# A nanobody against a DUF551 domain-containing protein

The target is a DUF551 domain-containing protein from Aeromicrobium, and the sequence used here may represent just one domain of it.

Target sequence: MTPPPRIRPQHVWVNLSTVQHAPAVYPGVLVEWRPVVKGWEALCTWASPDGVVHTGWLPAARLKPASG

The binding site lies mostly on strands. It includes the target's Trp33, Pro35 and Trp40, the aliphatic side chains of Val12, Leu30, Ala60 and Leu63, and the neighboring Lys64 and Pro65. The binder is a nanobody of 125 residues, numbered sequentially along the chain rather than by an antibody scheme.

Starting design: QVQLQESGGGLVQAGGSLRLSCAASGGTSSINIMGWFRQAPGKEREFVAASQWSGGRTYYADSVRGRFTISRDNAKNTVYLEMNSLKPEDTAVYYCAALQFRFSGDDGDPARTFWGQGTQVTVSS

The predicted pose of the binder on its target:
Amino acid sequence: MTPPPRIRPQHVWVNLSTVQHAPAVYPGVLVEWRPVVKGWEALCTWASPDGVVHTGWLPAARLKPASG
Amino acid sequence: QVQLQESGGGLVQAGGSLRLSCAASGGTSSINIMGWFRQAPGKEREFVAASQWSGGRTYYADSVRGRFTISRDNAKNTVYLEMNSLKPEDTAVYYCAALQFRFSGDDGDPARTFWGQGTQVTVSS
């Protein structure tokens, strides 16, 4: 039996800011990458401060690695 | 800081083959994905093919699947695009692209795509 492909969730900071000097940065998990016209998007799950959990494809530029 | 140097473009007849190369330098340990996009005159840039730097996953646009093959040489920090069965619609400037994004235990900059200067591929009928 071939094991399923491994998905190694990666901790990220998700930047949803629309205002340059006041970024809205949330903890999230990156699951997968996909190519798009302008480069790359990642499938992420993140929590907003109101406690709502979101899942969606985000442009790479909104993501940065998180340690710990 | 990541620098990409492309080579291998040129003029070829339909049905022919070309091999593109892209060598990366500077900050290469932070590269996550490396590959190729292209832009034909009057069209938006479109994805062609890419390879994850670790784990071996590859990606192809539907329009090139089965005709183009991406490969890499990690020791040389280089990706290759072998283009076979070329068609006039493959005519474009081909850009090497590298996605910088690496978990190294370090809170770094946001993910960033670096682009090469482009190399022209022209397929005559």
């Amino acid at each position: 039996m071939t094991p399923p492909p491994r998905i190694r969730p990666q901790h990220v900071w998700v930047n949803l800011s629309t205002v340059q000097h006041a970024p809205a940065v949330y903890p999230g998990v990156l699951v997968e990458w996909r190519p798009v016209v302008k480069g790359w998007e990642a499938l992420c799950t993140w929590a907003s401060p109101d406690g709502v959990v979101h899942t969606g494809w985000l442009p790479a530029a909104r993501l940065k690695p998180a340690s710990g | 800081q990541v620098q990409l140097q492309e080579s291998g473009g040129g003029l070829v007849q339909a049905g022919g083959s070309l091999r593109l190369s892209c060598a990366a330098s500077g900050g290469t340990s932070s590269i996550n994905i490396m590959g190729w996009f292209r832009q034909a005159p009057g069209k938006e840039r479109e994805f062609v093919a890419a390879s994850q730097w670790s784990g071996g996953r590859t990606y192809y646009a539907d329009s090139v699947r089965g005709r183009f093959t991406i490969s890499r040489d990690n020791a040389k920090n280089t990706v290759y695009l072998e283009m076979n069965s070329l068609k006039p619609e493959d005519t474009a400037v081909y850009y090497c692209a590298a996605l910088q994004f690496r978990f190294s235990g370090d809170d770094g900059d946001p993910a960033r795509t670096f682009w090469g200067q482009g190399t022209q591929v022209t397929v005559s009928s």

At the outset, the binder's CDR1 meets the two tryptophans, CDR2 and the framework lie around the target's Pro35 and Trp40, and CDR3 extends across Leu63 to Ser67. All structures and binding effects described here are computed, and none has been measured. Each step is compared with the parent sequence, meaning the best design up to that point.

## Step 1: A111T

The predicted consequence of A111T for complex formation is little or no difference. In CDR3, Ala111 rests against the target's Ala60 and makes a backbone hydrogen bond with Leu63. Threonine keeps the first contact and loses the second, and the pose shifts. The binder's Asn32 and Gln52 engage the target's Trp33 while some contacts with Gly39 and Trp40 disappear, so gains and losses may cancel. Ala111 stays.

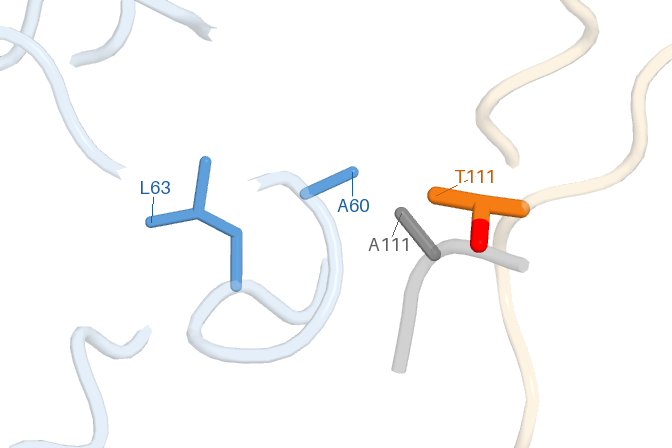
A111T beside the target's Ala60 and Leu63, with the old side chain in gray, the new one in orange and target residues in blue. Only one of the repeated predictions is pictured each time, with dashes for its possible hydrogen bonds; some don't hold up in repeat predictions, and the text doesn't count them.

## Step 2: D107Y

Consider D107Y, which tends to leave predicted binding alone. Asp107 in CDR3 hydrogen-bonds to the backbone of the target's Ser67, whereas tyrosine finds no steady partner. Elsewhere, the binder's Tyr59 trades contact with the target's Trp40 for a hydrogen bond to the Trp33 backbone. The aspartate's bond seems replaceable, but the parent sequence is unchanged.

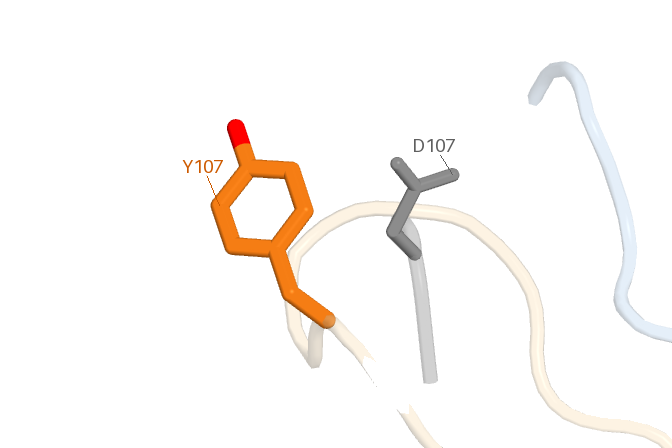
D107Y, with the old binder laid onto the new pose and no target residue near enough to draw.

## Step 3: N32I

Of the parent sequence and the N32I variant, the better predicted binder is the variant. Asn32 in CDR1 only grazes the target's Trp33, while isoleucine sits firmly against it. A branched hydrocarbon probably covers the indole ring better than a polar amide, which is costly to strip of water. N32I is carried forward.

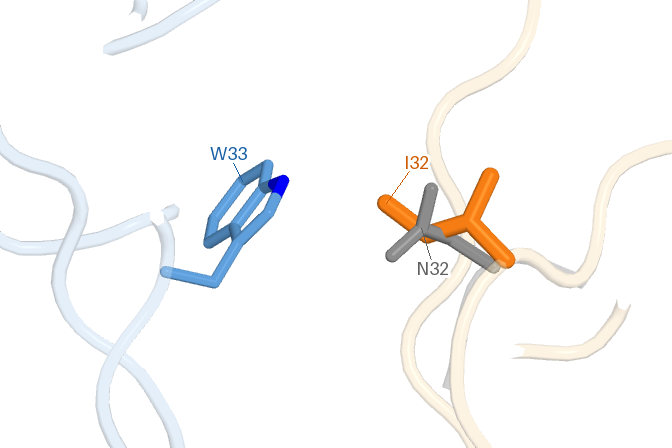
N32I next to the target's Trp33.

## Step 4: L99F

With L99F, affinity for the target is expected to increase. Leu99 in CDR3 already touches the target's Trp33 and Trp40, and phenylalanine keeps both while reaching Ala60. The larger side chain may fill this hydrophobic space more fully. The gain comes even though the binder's Phe37 leaves the target's Gly39 and Ala111 loses its backbone bond to the target's Leu63. L99F joins the parent sequence.

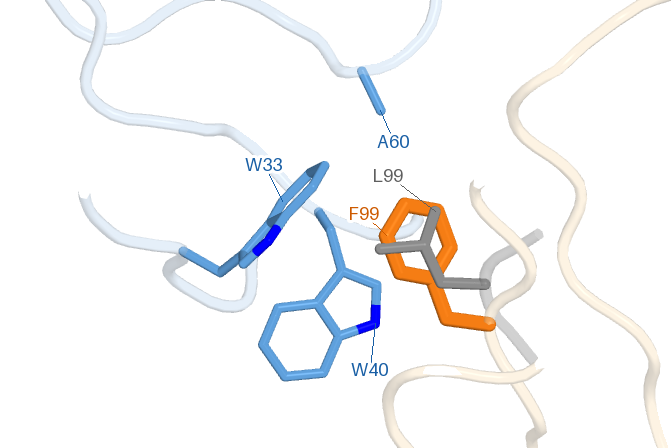
L99F among the target's Trp33, Trp40 and Ala60.

## Step 5: F101M and A111S

The modelled interaction of the F101M and A111S double variant is far weaker than that of the parent sequence. Before the change, Phe101 in CDR3 lies among the target's Gln10, Val12, Leu30, Trp33, Leu63, Lys64 and Pro65, and Ala111 touches Ala60. Afterward, the binder cannot be placed reliably. Losing such a well-surrounded ring is a plausible cause, but this step cannot separate the substitutions. Neither is kept.

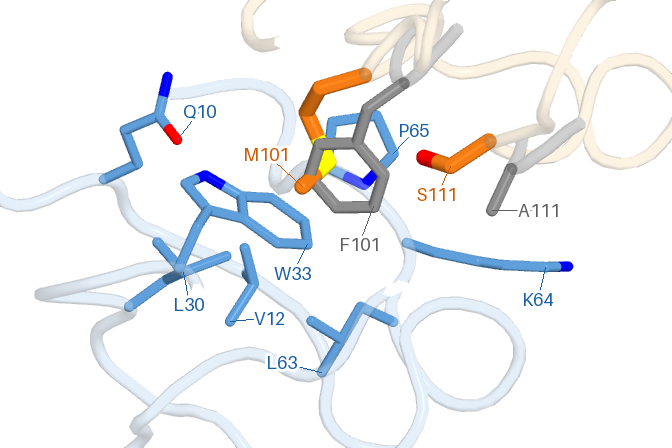
F101M and A111S, shown with the target's Gln10, Val12, Leu30, Trp33, Leu63, Lys64 and Pro65.

## Step 6: I33F

For I33F, the predicted effect on complex formation is a gain. Ile33 in CDR1 contacts the target's Trp33 and Trp40, and phenylalanine adds Arg34 and Pro35. A broad, nonpolar ring probably suits this surface of indole and proline rings. The framework also resettles: the binder's Phe37 now meets the target's Lys38, Gly39 and Trp40, while the binder's Phe47, Ala50 and Tyr59 let go of that tryptophan. I33F is carried forward.

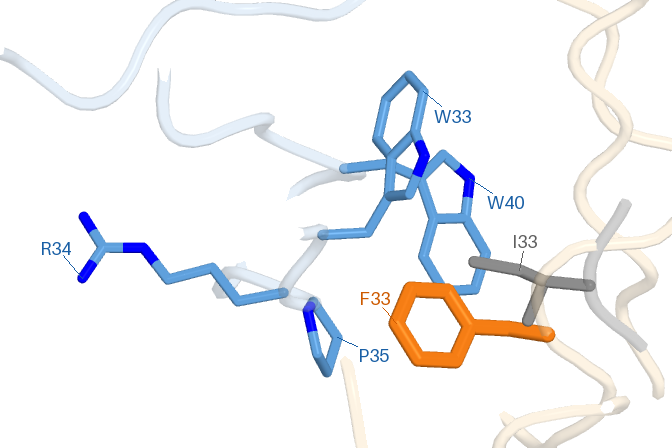
I33F against the target's Trp33, Arg34, Pro35 and Trp40.

## Step 7: F103A

Next comes F103A, which leaves computed binding about where it was. Phe103 in CDR3 leans on the target's Gln10 and Pro65, and alanine merely brushes Pro65. Meanwhile, the binder's Phe101 regains contacts with the target's Gln10, Val12 and Leu30 that the current parent sequence lacks, which may make up for the missing ring. The substitution is not adopted.

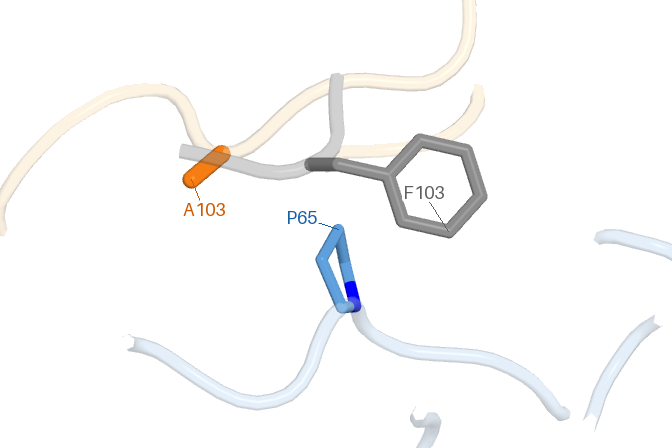
F103A near the target's Pro65, with the old binder laid onto the new pose.

## Step 8: G108Y

Between the parent sequence and the G108Y variant, neither is predicted to bind better. Gly108 in CDR3 has only a glancing contact with the target's Lys64, and the same is true of tyrosine. The added ring apparently finds little to cover, and glycine stays.

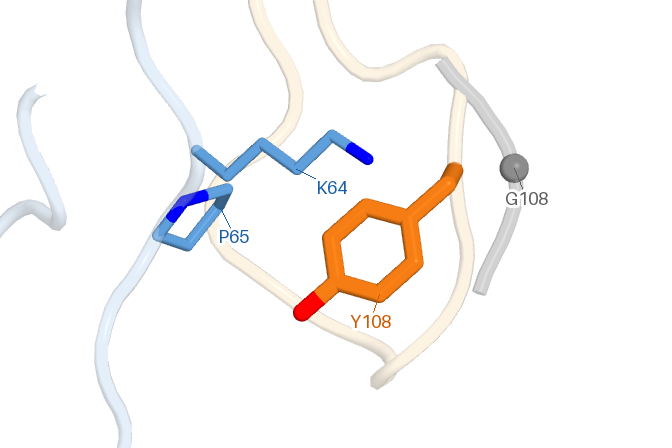
G108Y near the target's Lys64 and Pro65.

## Step 9: F101M

With F101M on its own, predicted affinity falls sharply. In this parent sequence, Phe101 sits against the target's Trp33, Leu63 and Pro65, and methionine leaves the complex without a dependable pose. This substitution alone could therefore account for the loss in step 5. Methionine is hydrophobic too, so the site probably needs the flat, rigid shape of the ring. Phe101 stays.

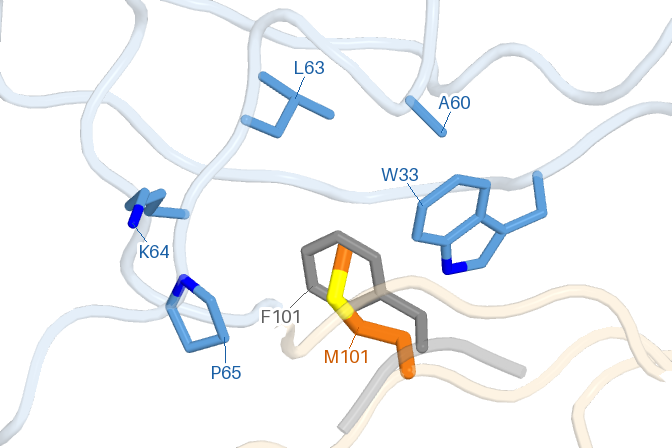
F101M with the target's Trp33, Ala60, Leu63, Lys64 and Pro65.

## Step 10: F101L and F103L

The variant carrying F101L and F103L loses a great deal of predicted strength against the parent sequence. The original rings together cover the target's Gln10, Trp33, Leu63 and Pro65, and with leucines no convincing arrangement emerges. Since position 103 tolerates alanine and position 101 does not tolerate methionine, F101L is the likelier cause, although it is not tested alone. Both substitutions are dropped.

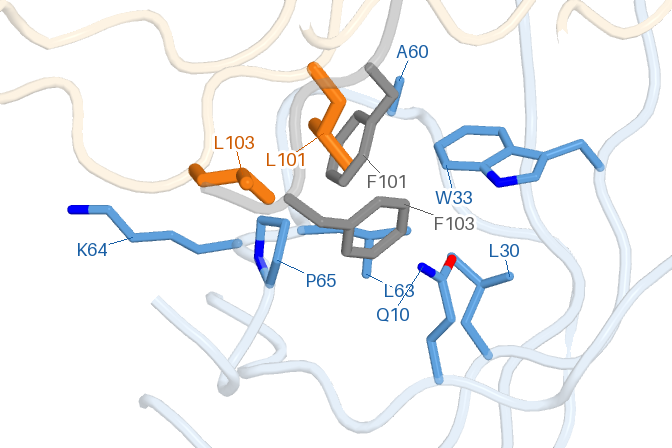
F101L and F103L with the target's Gln10, Leu30, Trp33, Ala60, Leu63, Lys64 and Pro65.

## Step 11: F103G

F103G makes no real difference to predicted complex formation. Like alanine, glycine gives up the target's Gln10 and hardly reaches Pro65, and again the binder's Phe101 picks up the target's Gln10, Val12 and Leu30. Position 103 seems able to do without a side chain altogether. The parent sequence stands.

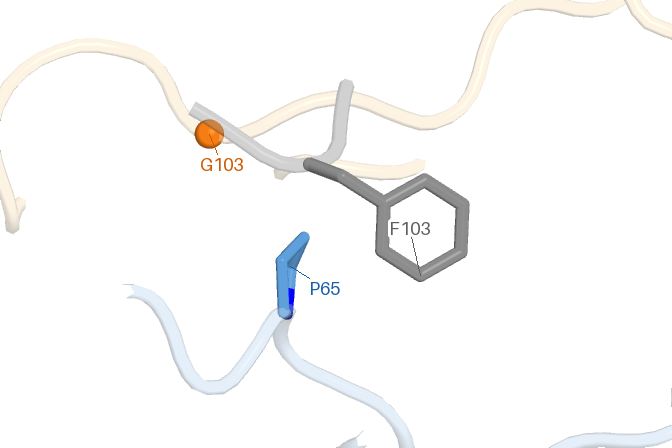
F103G near the target's Pro65, with the old binder laid onto the new pose.

## Step 12: Y59L and F99D

Take Y59L together with F99D, a pairing that greatly worsens predicted binding. Tyr59 in CDR2 rests on the target's Pro35, and the binder's Phe99 on the target's Trp33, Trp40 and Ala60. The variant has no trustworthy pose. Burying a charged aspartate among nonpolar groups should be costly, but losing the tyrosine ring may also contribute. Neither substitution is kept.

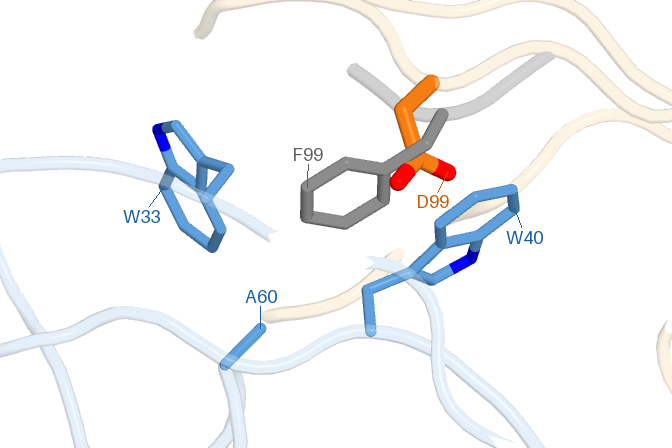
F99D among the target's Trp33, Trp40 and Ala60, with the variant laid onto the earlier design's pose.

## Step 13: F99I

Comparing the parent sequence with the F99I variant, the prediction favors neither. Isoleucine holds the target's Trp33 and Trp40 but falls short of Ala60. The binder's Phe101 gains the target's Gln10, Val12 and Leu30, while the binder's Phe103 and Pro110 each give up some contact. In this background, hydrophobic coverage of the tryptophans seems sufficient without an aromatic ring, which cautions against crediting step 4 to Ala60 alone. Phe99 stays.

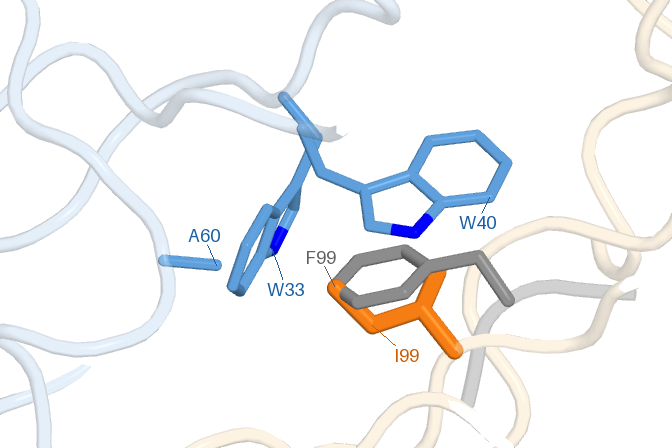
F99I beside the target's Trp33, Trp40 and Ala60.

## Step 14: T113S

With T113S, affinity for the target will probably decrease. Thr113 in CDR3 hydrogen-bonds to the target's Trp40, but so does serine, and the binder's Phe103 even gains a contact with the target's Val12. The contacts do not explain the loss. One possibility is that threonine's methyl group helps hold the local conformation. Thr113 is retained.

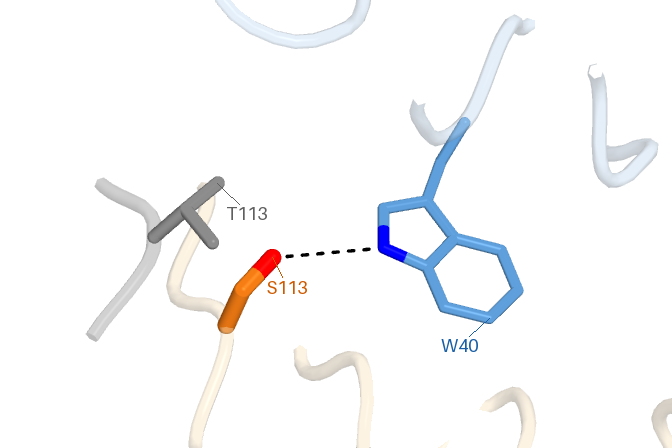
T113S next to the target's Trp40.

## Step 15: F103K and P110S

The modelled interaction of the F103K and P110S variant gains strength over the parent sequence. In CDR3, Lys103 keeps the target's Pro65 and exchanges Gln10 for Ser67, while Ser110 keeps Lys64 and releases Pro65. The binder's Phe101 again extends to the target's Gln10, Val12 and Leu30, but that also happens in steps with no net gain. Replacing proline might let the loop settle differently, though this step cannot assign credit. Both substitutions are carried forward.

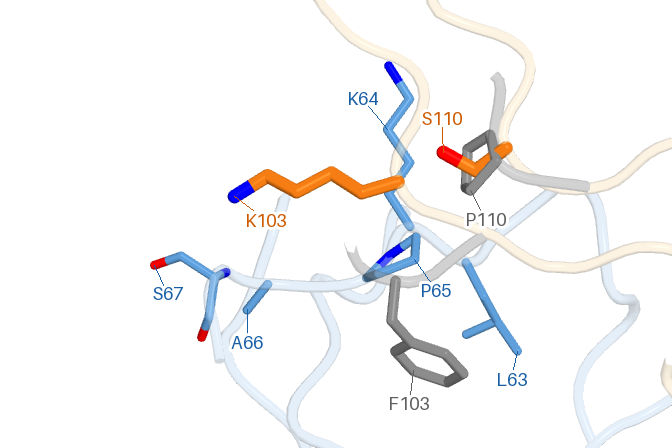
F103K and P110S along the target's Leu63 to Ser67, with the old binder laid onto the new pose.

## Step 16: F33H

The computed result of F33H for complex formation is a loss. Histidine keeps the target's Trp33, Arg34 and Trp40 and forms a hydrogen bond to Trp40, but it no longer reaches Pro35. The binder's Thr113 still touches that tryptophan but loses its own hydrogen bond to it. One bond thus replaces another, and the smaller, more polar ring probably covers the surface less well. Phe33 stays.

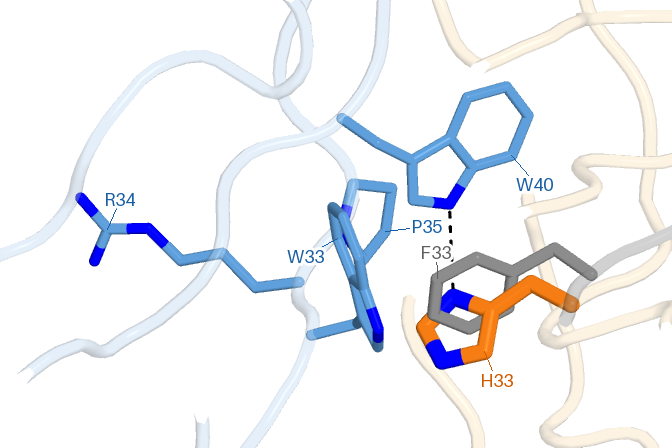
F33H with the target's Trp33, Arg34, Pro35 and Trp40.

## Step 17: K103A

Now consider K103A, which has little effect on predicted binding. Lysine lies along the target's Pro65 and Ser67, whereas alanine only skims Pro65. Elsewhere, the binder's framework Glu44 comes against the target's Lys38. The lysine appears dispensable, hinting that P110S matters in step 15, although it is never tested alone. The parent sequence keeps Lys103.

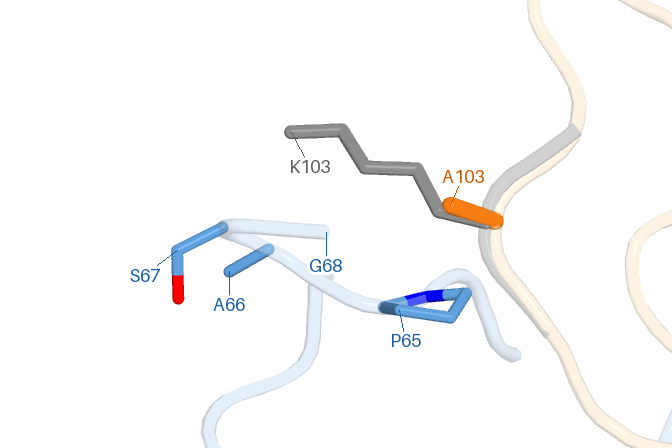
K103A beside the target's Pro65, Ala66, Ser67 and Gly68.

## Step 18: D106Y

Set the D106Y variant against the parent sequence, and neither is the better predicted binder. Position 106 in CDR3 makes no lasting contact with the target as aspartate or as tyrosine, which probably explains why so large a chemical change matters so little. Asp106 stays.

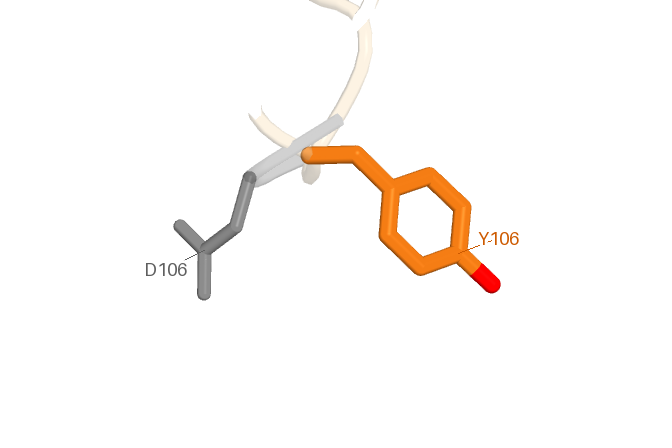
D106Y, with no target residue close enough to be drawn.

## The final design and what the target favors

The best design comes from step 15 and carries N32I, I33F, L99F, F103K and P110S. It is predicted to bind far better than the starting design, with moderate confidence in the modelled interface.

Final design: QVQLQESGGGLVQAGGSLRLSCAASGGTSSIIFMGWFRQAPGKEREFVAASQWSGGRTYYADSVRGRFTISRDNAKNTVYLEMNSLKPEDTAVYYCAAFQFRKSGDDGDSARTFWGQGTQVTVSS

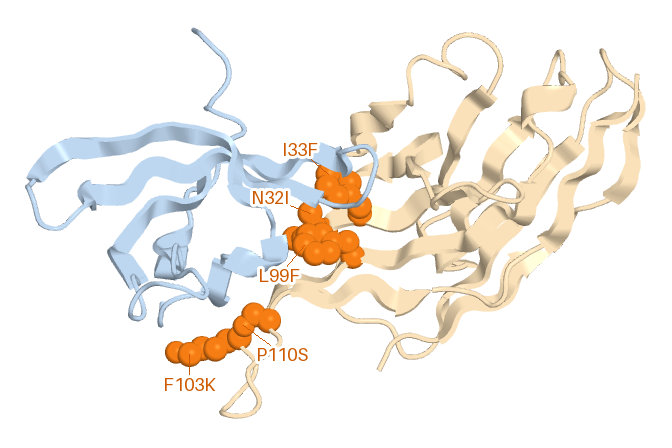
The whole final complex, with the target in pale blue, the binder in pale orange and the side chains that differ from the start as orange spheres.

The predictions favor nonpolar coverage of the target's Trp33 and Trp40. On the binder, that means isoleucine at 32, phenylalanine at 33 and a bulky hydrophobic residue at 99, where phenylalanine and isoleucine do about equally well. They most strongly favor keeping Phe101, whose ring lies among the target's Val12, Leu30, Trp33, Leu63 and Pro65. Threonine is preferred to serine at 113, where it hydrogen-bonds to the target's Trp40.

Around this core, the binder's Phe37, Phe47 and Tyr59 line the target's stretch from Pro35 to Trp40. Binder Arg57 forms a salt bridge with target Glu32, and binder Glu44 with target Lys38, though none of these supporting residues is tested individually. Ser110 is favored alongside Lys103, but position 103 also accepts very small residues, and tyrosine at 106, 107 or 108 adds nothing evident.

The predictions argue against replacing Phe101 with a non-aromatic side chain, against a smaller polar ring at 33 and, less certainly, against placing a charge at 99.